The target is a DUF1858 domain-containing protein from the Terrabacteria group: MIEIDADATIYQIVKDYPVIKEIMVELGFKDILKPGLLQSVGRIMSINKGCSMKNIPIIEAQNVFKANGFYLRIQD

The starting binder is an antibody Fv: VH: EVQLQQSGAELARPGASVKLSCKASGYTSTYSVTQWVKQRPGQGLEWIGAILMKSGFARYIQNFKGKATLTADKSSSTAYMQLSSLASEDSAVYYCARSEVLPGGRVRIYWGQGTSVTVSS VL: DIVMTQSPASLSMAIGEKVTIRCITSTDVGNEVNWYQQKPGEPPKLLISEAKTLQPGVPSRFSSSGYGTDFVFTIENMLSEDVADYYCLQGLSTPRTFGGGTKLEIK

Predicted complex (target, then binder):
């Protein structure tokens, strides 16, 4: 199972694993599809912060990633 | 065409704080990013951090955590950087740079003219 | 943090000569290296993004190549207006990091 840091930039993790873009859309991050946003906002934003802003429980995000073969690591 | 105007030069004593501003005019997008860079006299460029203008979420290089605080006022398209507990090593020119998403999705970067901060006893 | 090792630190070249500046990254950054020019008293100017993409208005005598950890910036046929400091910057990871810079002068 591939480990992903919930505080890494979305740009870096999508660059490393392009399928994560589709997982992010499933979670409700549809803005990632807008032209230029991954290359701009995505270089700063993280899954952890994005979930917080969208009121998505991080445990639910972790479950969705797990179903797709990824372990979303959340640092205490 | 986007233009960035940075606030004027600062003279400060050790231990004080200063707040620098960086205002964009012209076309600006909802999803812009402001970055800040330090350059000491005769030295190279140091990346400080960046802030998402819409959300206010910021990231910093470790050396500037606790030293710099980035904030944004989206309605005025102005980014701020506060430098606290000023010391002689904080004397530098500070640049802001703004990344804008243009129509069609292309990303452009624009630079401010720089703000000089001088810390003297 | 990704360390950017830029060389040489200074370079003197005659008009018309080829300028070569190298940037080595401590980890693989793919194509995520940008090149900046800075003239005295001015802010940095982006010349090349993502290792090879020339910015609008930048003369074709400027070029760059590289992938992974080894990046090269080139000026063909140096002109007096190219006297400046040059910096590489990686954009893959936060924090972003600059190389140490190269001061380019006329011989």
């Amino acid at each position: 199972m591939i480990e992903i840091d919930a505080d890494a930039t979305i740009y870096q993790i999508v660059k490393d694993y392009p399928v994560i873009k589709e997982i992010m859309v499933e979670l409700g991050f549809k803005d990632i599809l807008k032209p230029g946003l991954l290359q701009s906002v995505g270089r700063i934003m993280s899954i952890n912060k994005g979930c917080s802003m969208k009121n998505i429980p991080i445990i639910e995000a972790q479950n969705v990633f797990k179903a797709n073969g990824f372990y979303l690591r959340i640092q205490d | 065409e986007v233009q960035l105007q940075q606030s004027g030069a600062e003279l400060a004593r050790p231990g004080a704080s200063v707040k620098l501003s960086c205002k964009a005019s012209g076309y600006t997008s909802t999803y812009s990013v402001t970055q800040w860079v330090k350059q000491r006299p005769g030295q190279g460029l140091e990346w400080i951090g960046a802030i998402l203008m819409k959300s206010g979420f910021a990231r910093y290089i470790q050396n500037f955590k606790g030293k710099a605080t980035l904030t944004a006022d989206k309605s005025s398209s102005t980014a701020y950087m506060q430098l606290s507990s000023l010391a002689s090593e904080d004397s530098a020119v500070y640049y802001c740079a703004r990344s804008e998403v243009l129509p069609g999705g292309r990303v452009r970067i624009y630079w401010g003219q720089g703000t000089s901060v001088t810390v003297s006893s | 943090d990704i360390v950017m090792t830029q060389s040489p630190a200074s370079l003197s070249m005659a008009i018309g000569e080829k300028v070569t500046i190298r940037c080595i990254t401590s980890t693989d950054v793919g194509n995520e290296v940008n090149w900046y020019q800075q003239k005295p008293g001015e802010p940095p100017k982006l010349l090349i993004s993502e290792a090879k993409t020339l910015q609008p208005g930048v003369p074709s005598r400027f070029s760059s190549s590289g992938y992974g950890t080894d990046f090269v910036f080139t000026i063909e046929n140096m002109l007096s207006e190219d006297v400046a400091d040059y910096y590489c910057l990686q954009g893959l990871s936060t924090p972003r990091t600059f190389g140490g810079g190269t001061k380019l002068e006329i011989k």

The site is largely helical. VH covers a hydrophobic patch formed by target L37, V41, I44 and M45, while VL faces a polar, positively charged one formed by target Y11, Q12, K15 and R43. Residues are numbered sequentially along each chain. All structures and binding effects here come from computation, not from measurement. Each candidate is compared with the parent, the best design so far.

VH A50, in CDR-H2, rests against target I44. What does A50G do?

Prediction: Binding is much weaker, and no reliable pose emerges. Glycine removes the methyl group that meets the isoleucine, probably leaving a gap and a looser backbone.

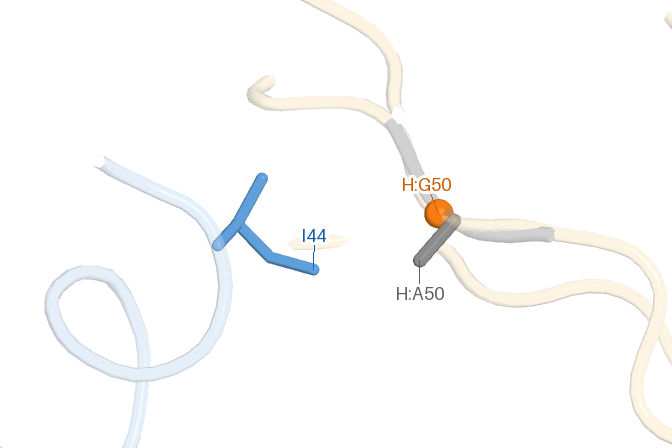
VH A50G beside target I44, with the old side chain gray, the new one orange and the target's residues blue. Dashes in these pictures mark polar contacts in a single prediction; the text counts only contacts that most of the models share.

VH V107, in CDR-H3, grazes target G36, Q39 and S40. How does V107A fare?

Prediction: The modelled interface deteriorates. Alanine makes no lasting contact, and VH Y31 loses its hydrogen bond to target K34. The smaller side chain is probably too short to reach the helix.

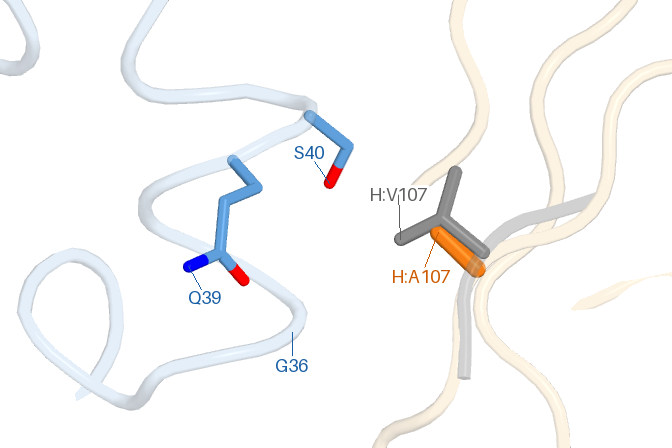
VH V107A with target G36, Q39 and S40.

VH G104, in CDR-H3, only brushes target P35. What follows from G104I?

Prediction: Binding is essentially unchanged, and the parent stays. Isoleucine makes the same faint contact, so its bulk apparently finds nothing to fill. Elsewhere, VL N31 loses its hydrogen bond to target K15.

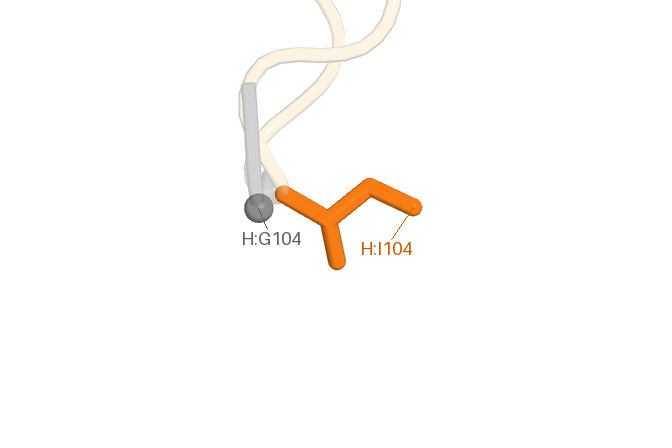
VH G104I, with no target residue near enough to draw.

VL E32, in CDR-L1, hydrogen-bonds to and lies against target Y11, and forms salt bridges with target K15 and R43. What is the effect of E32S?

Prediction: The edit greatly destabilizes the complex, leaving no trustworthy pose. Serine is short and neutral, so it presumably cannot replace a carboxylate that pairs with both positive groups.

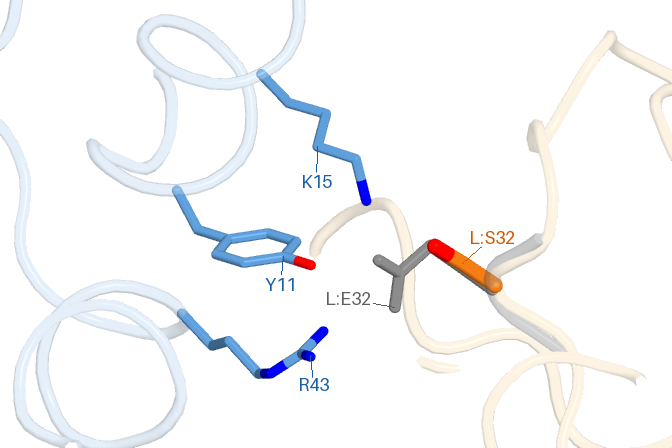
VL E32S laid onto the parent's pose, with target Y11, K15 and R43.

VH L52, in CDR-H2, nestles among target V41, I44 and M45. What happens with L52Y?

Prediction: Binding is far weaker, and the binder has no well-defined placement. Leucine suits this nonpolar patch, whereas tyrosine's rigid ring and polar tip probably crowd it.

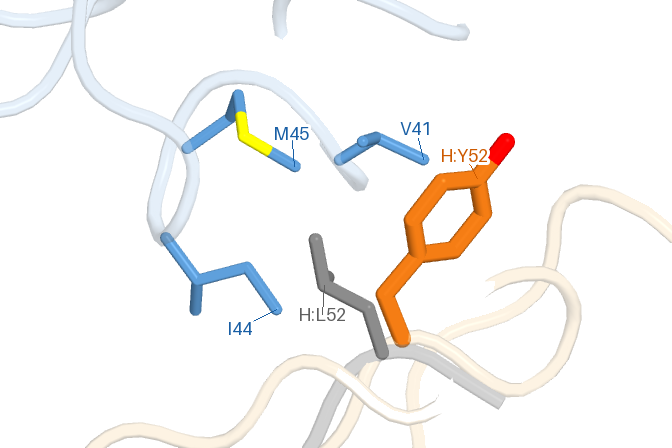
VH L52Y with target V41, I44 and M45.

VH V107 skims target G36, Q39 and S40, while the backbone of VL G91, in CDR-L3, hydrogen-bonds to target R43. How do VH V107I and VL G91E fare together?

Prediction: The modelled interface improves, and this candidate becomes the parent. VH I107 now packs against target S40, and VL E91 keeps the backbone bond. Isoleucine's extra carbon may close a gap, and glutamate may suit the positive surroundings, but neither edit can be credited alone.

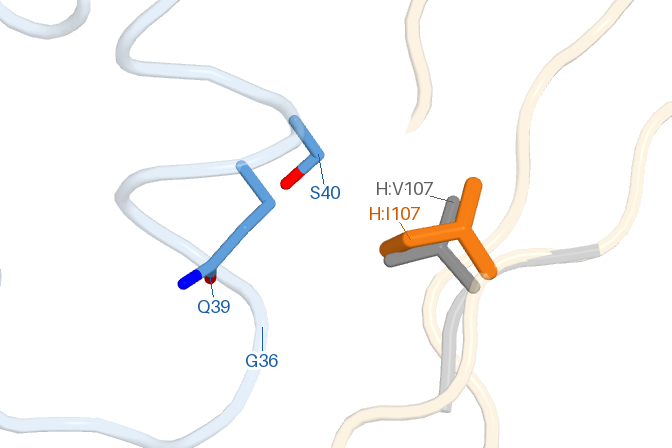
VH V107I with target G36, Q39 and S40.

In CDR-H3, VH V101 sits against target G36, and VH G105 lightly touches target P35 and G36. What comes of pairing V101T with G105S?

Prediction: Binding is much weaker. VH T101 still meets target G36, VH S105 packs against target P35, and VH V33 gains contact with target S40 and V41, although VH Y31 loses its bond to target K34. These contacts do not explain so large a drop. A buried hydroxyl or lost glycine flexibility could be responsible.

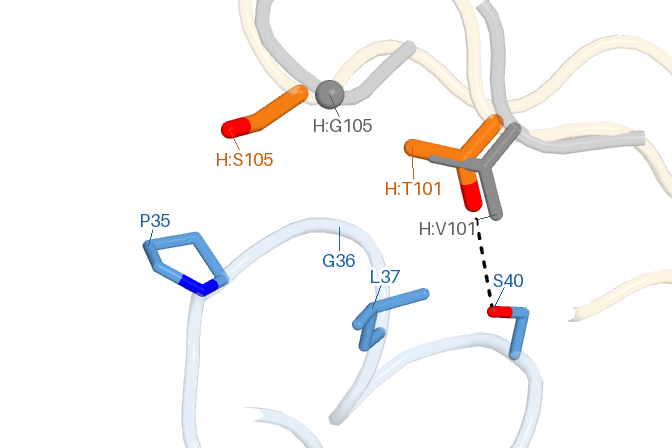
VH V101T and G105S with target P35, G36, L37 and S40.

VL E32 engages target Y11, K15 and R43. What does shortening it with E32D do?

Prediction: The edit stabilizes the complex and is carried forward in the new parent. Aspartate keeps all of glutamate's interactions, while VL E91 now packs against target R43 and VL L92 against target Y11. The shorter acid may let VL settle closer without giving up its charge.

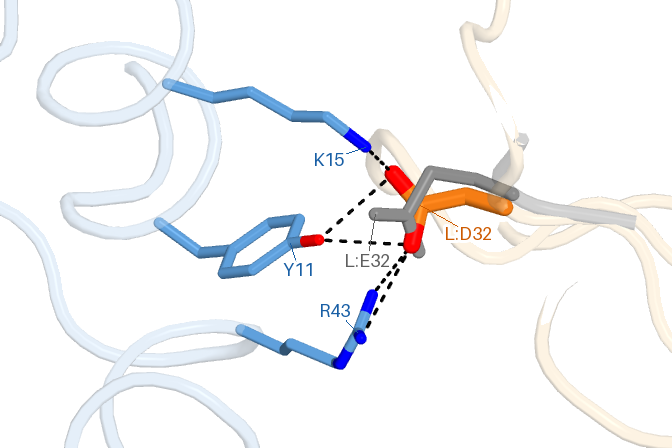
VL E32D with target Y11, K15 and R43.

VH Y31, in CDR-H1, hydrogen-bonds to target K34 and covers target L37 and V41. How does Y31D compare?

Prediction: The modelled interface is about as good as before, and the edit is not kept. Aspartate retains only the contact with target L37, while VH V33 picks up target S40 and V41, perhaps compensating. The ring and its hydrogen bond appear dispensable.

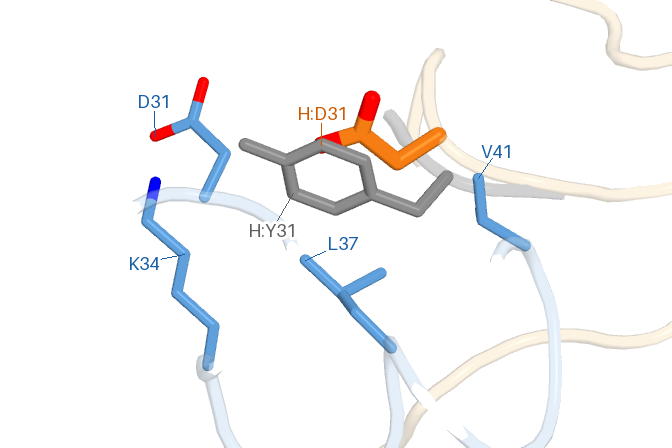
VH Y31D with target D31, K34, L37 and V41.

VL D32 bonds to target Y11 and pairs with target K15 and R43, while VL S93, in CDR-L3, now just grazes target Q12. What results from D32Y plus S93T?

Prediction: The modelled interface deteriorates sharply. Tyrosine still bonds to target Y11 and touches target K15, but both salt bridges vanish, and threonine stays peripheral. VL N31 and L92 also lose contacts, though VH Y31 gains a bond to target D31. The missing charge is the likeliest cause, consistent with E32S, but the two edits are not separated.

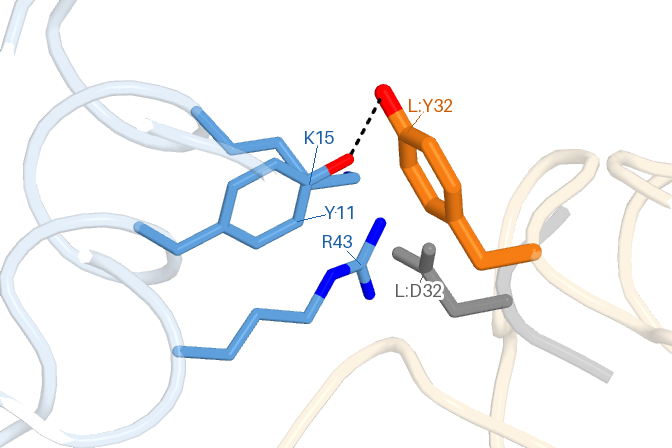
VL D32Y with target Y11, K15 and R43.

VH G104 lies at the fringe of target P35, and VL D32 contacts target Y11, K15 and R43. What is the effect of VH G104D with VL D32A?

Prediction: Binding is weaker. The new aspartate scarcely touches target P35, and alanine only skims target R43. Among other shifts, VL E50 forms a salt bridge with that arginine, which may soften the loss. Removing the acid at VL 32 again looks costly, although G104D may contribute.

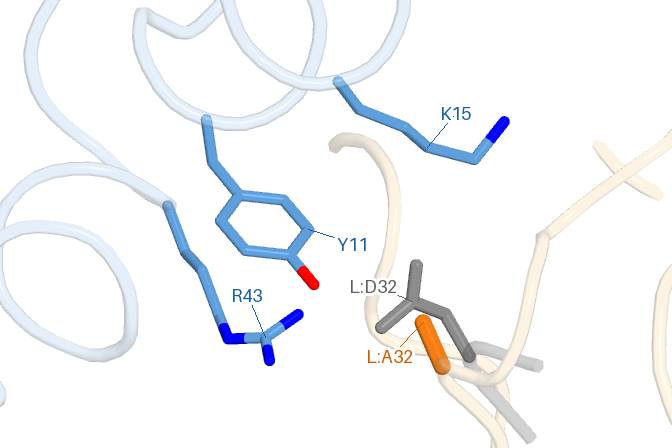
VL D32A with target Y11, K15 and R43.

VH R59, in CDR-H2, hydrogen-bonds to the backbone of target D7 and I44 and also lies against I44. What does R59Y do?

Prediction: The edit destabilizes the complex. Tyrosine makes neither bond and only brushes target I44. Nearby packing shifts, with VH W47 reaching target I44 while VH L52 loses target M45 and VH S55 loses target M53. The ring probably cannot mimic arginine's long reach to backbone carbonyls.

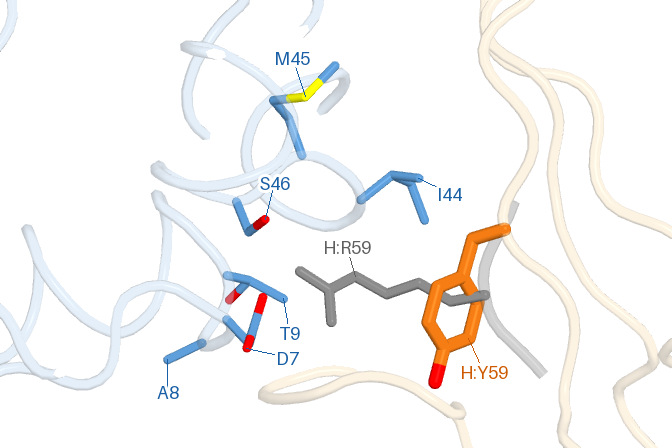
VH R59Y with target D7, A8, T9, I44, M45 and S46.

VH I107 packs against target Q39 and S40. How does I107F fare?

Prediction: Binding weakens, and phenylalanine holds no stable contact with the target. Since alanine also did poorly here, the space seems to suit a medium-sized, branched side chain.

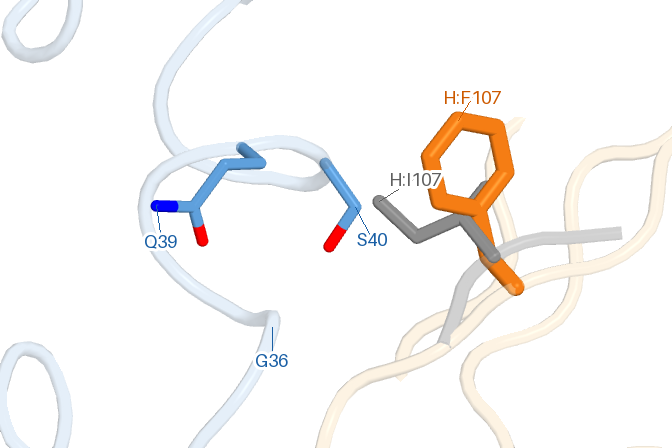
VH I107F with target G36, Q39 and S40.

VH R59 touches target I44 and bonds to the backbone there and at target D7. What happens with R59L?

Prediction: The modelled interface deteriorates markedly. Leucine preserves the packing against target I44 but offers no hydrogen bonds, and VH L52 again loses target M45. New contacts from VH Y31 and F57 do not compensate. Both replacements suggest that arginine's polar tip is what matters.

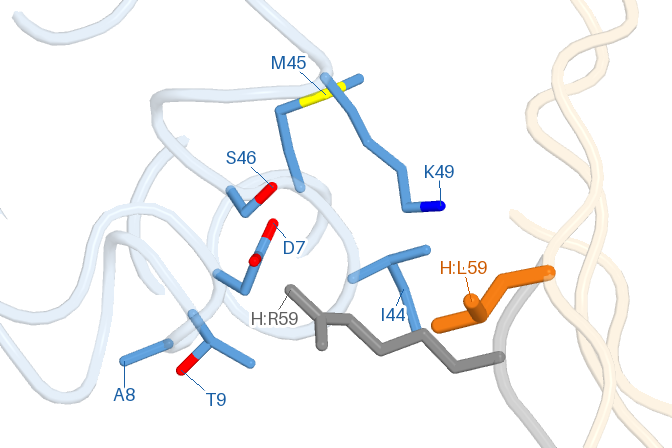
VH R59L with target D7, A8, T9, I44, M45, S46 and K49.

VL S93 makes only glancing contact with target Q12. What follows from S93R?

Prediction: Binding stays level, so the parent is retained. Arginine packs against target Q12 and forms a salt bridge with target D16, while VL L92 reaches target K15. An ion pair at the rim may barely repay the cost of shedding water and fixing a flexible side chain.

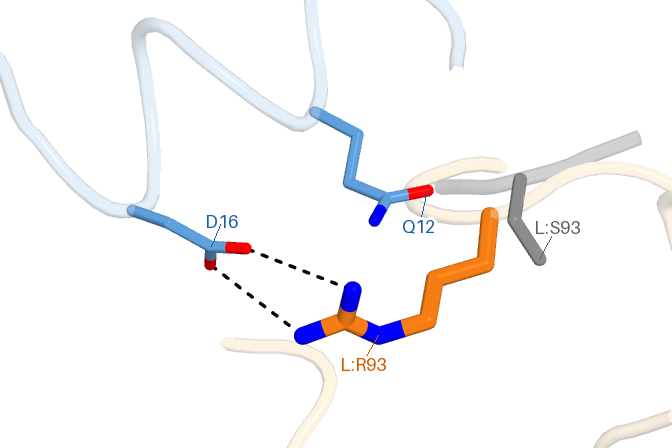
VL S93R with target Q12 and D16.

VL E91 lies against target R43 and hydrogen-bonds to it through the backbone. How does E91D compare?

Prediction: The complex is about equally stable, and the edit is set aside. Aspartate keeps the backbone bond and trades the packing for a salt bridge with target R43, apparently an even exchange.

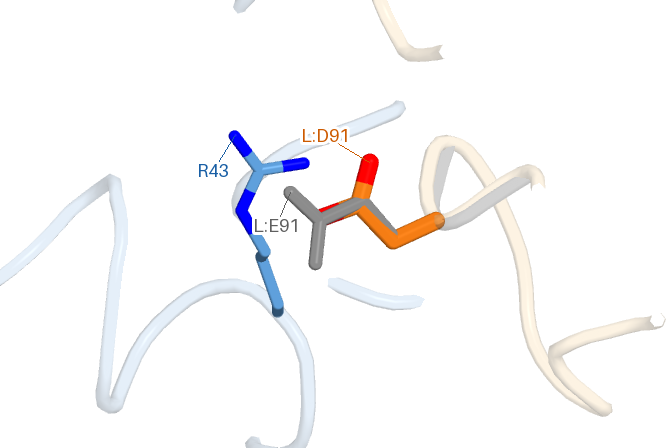
VL E91D with target R43.

VL L92, in CDR-L3, rests on target Y11 and Q12. What is the effect of L92S?

Prediction: The modelled interface shows no clear change, and the parent stands. Serine hydrogen-bonds to target Q12 and K15, and VL T94 regains a bond to the backbone of target R43, while VL N31 loses its bond to target K15. Polar contacts seem able to replace packing here.

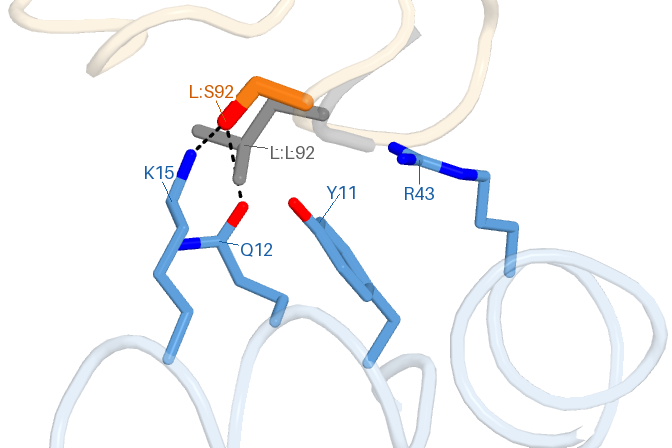
VL L92S with target Y11, Q12, K15 and R43.

The best design carries VH V107I, VL G91E and VL E32D, and is predicted to bind far more strongly than the start, with a confidently modelled interface: VH: EVQLQQSGAELARPGASVKLSCKASGYTSTYSVTQWVKQRPGQGLEWIGAILMKSGFARYIQNFKGKATLTADKSSSTAYMQLSSLASEDSAVYYCARSEVLPGGRIRIYWGQGTSVTVSS VL: DIVMTQSPASLSMAIGEKVTIRCITSTDVGNDVNWYQQKPGEPPKLLISEAKTLQPGVPSRFSSSGYGTDFVFTIENMLSEDVADYYCLQELSTPRTFGGGTKLEIK

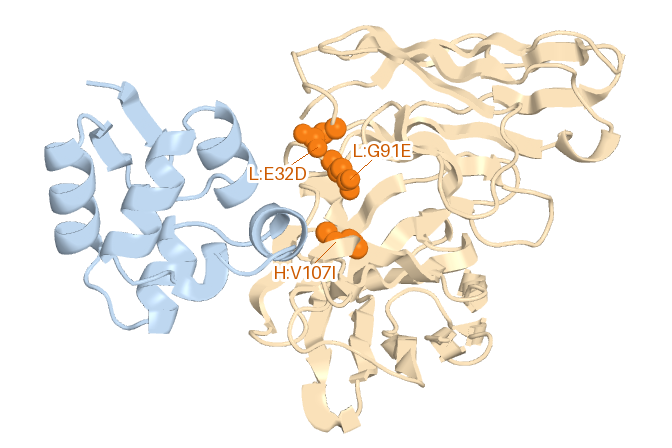
The whole final complex, with the target pale blue, the binder pale orange and the side chains that differ from the start as orange spheres.

For this target, the predictions favor a snug hydrophobic fit beside well-placed polar anchors. Around target V41, I44 and M45, they favor alanine at VH 50 and leucine at VH 52, with arginine at VH 59 bonding to the target backbone. Against target Y11, K15 and R43, they favor an acid at VL 32, preferably aspartate. Either acid serves at VL 91. VH 107 suits a branched aliphatic side chain near target Q39 and S40, although isoleucine's advantage appears only together with VL G91E.

The edits to avoid are those that shrink VH 50, put a ring at VH 52, replace the arginine at VH 59, neutralize VL 32, make VH 107 tiny or aromatic, or combine VH V101T with G105S. VH 31 and 104 and VL 92 and 93 each tolerate a very different side chain, but none of those edits strengthens predicted binding, even when it adds a hydrogen bond or salt bridge.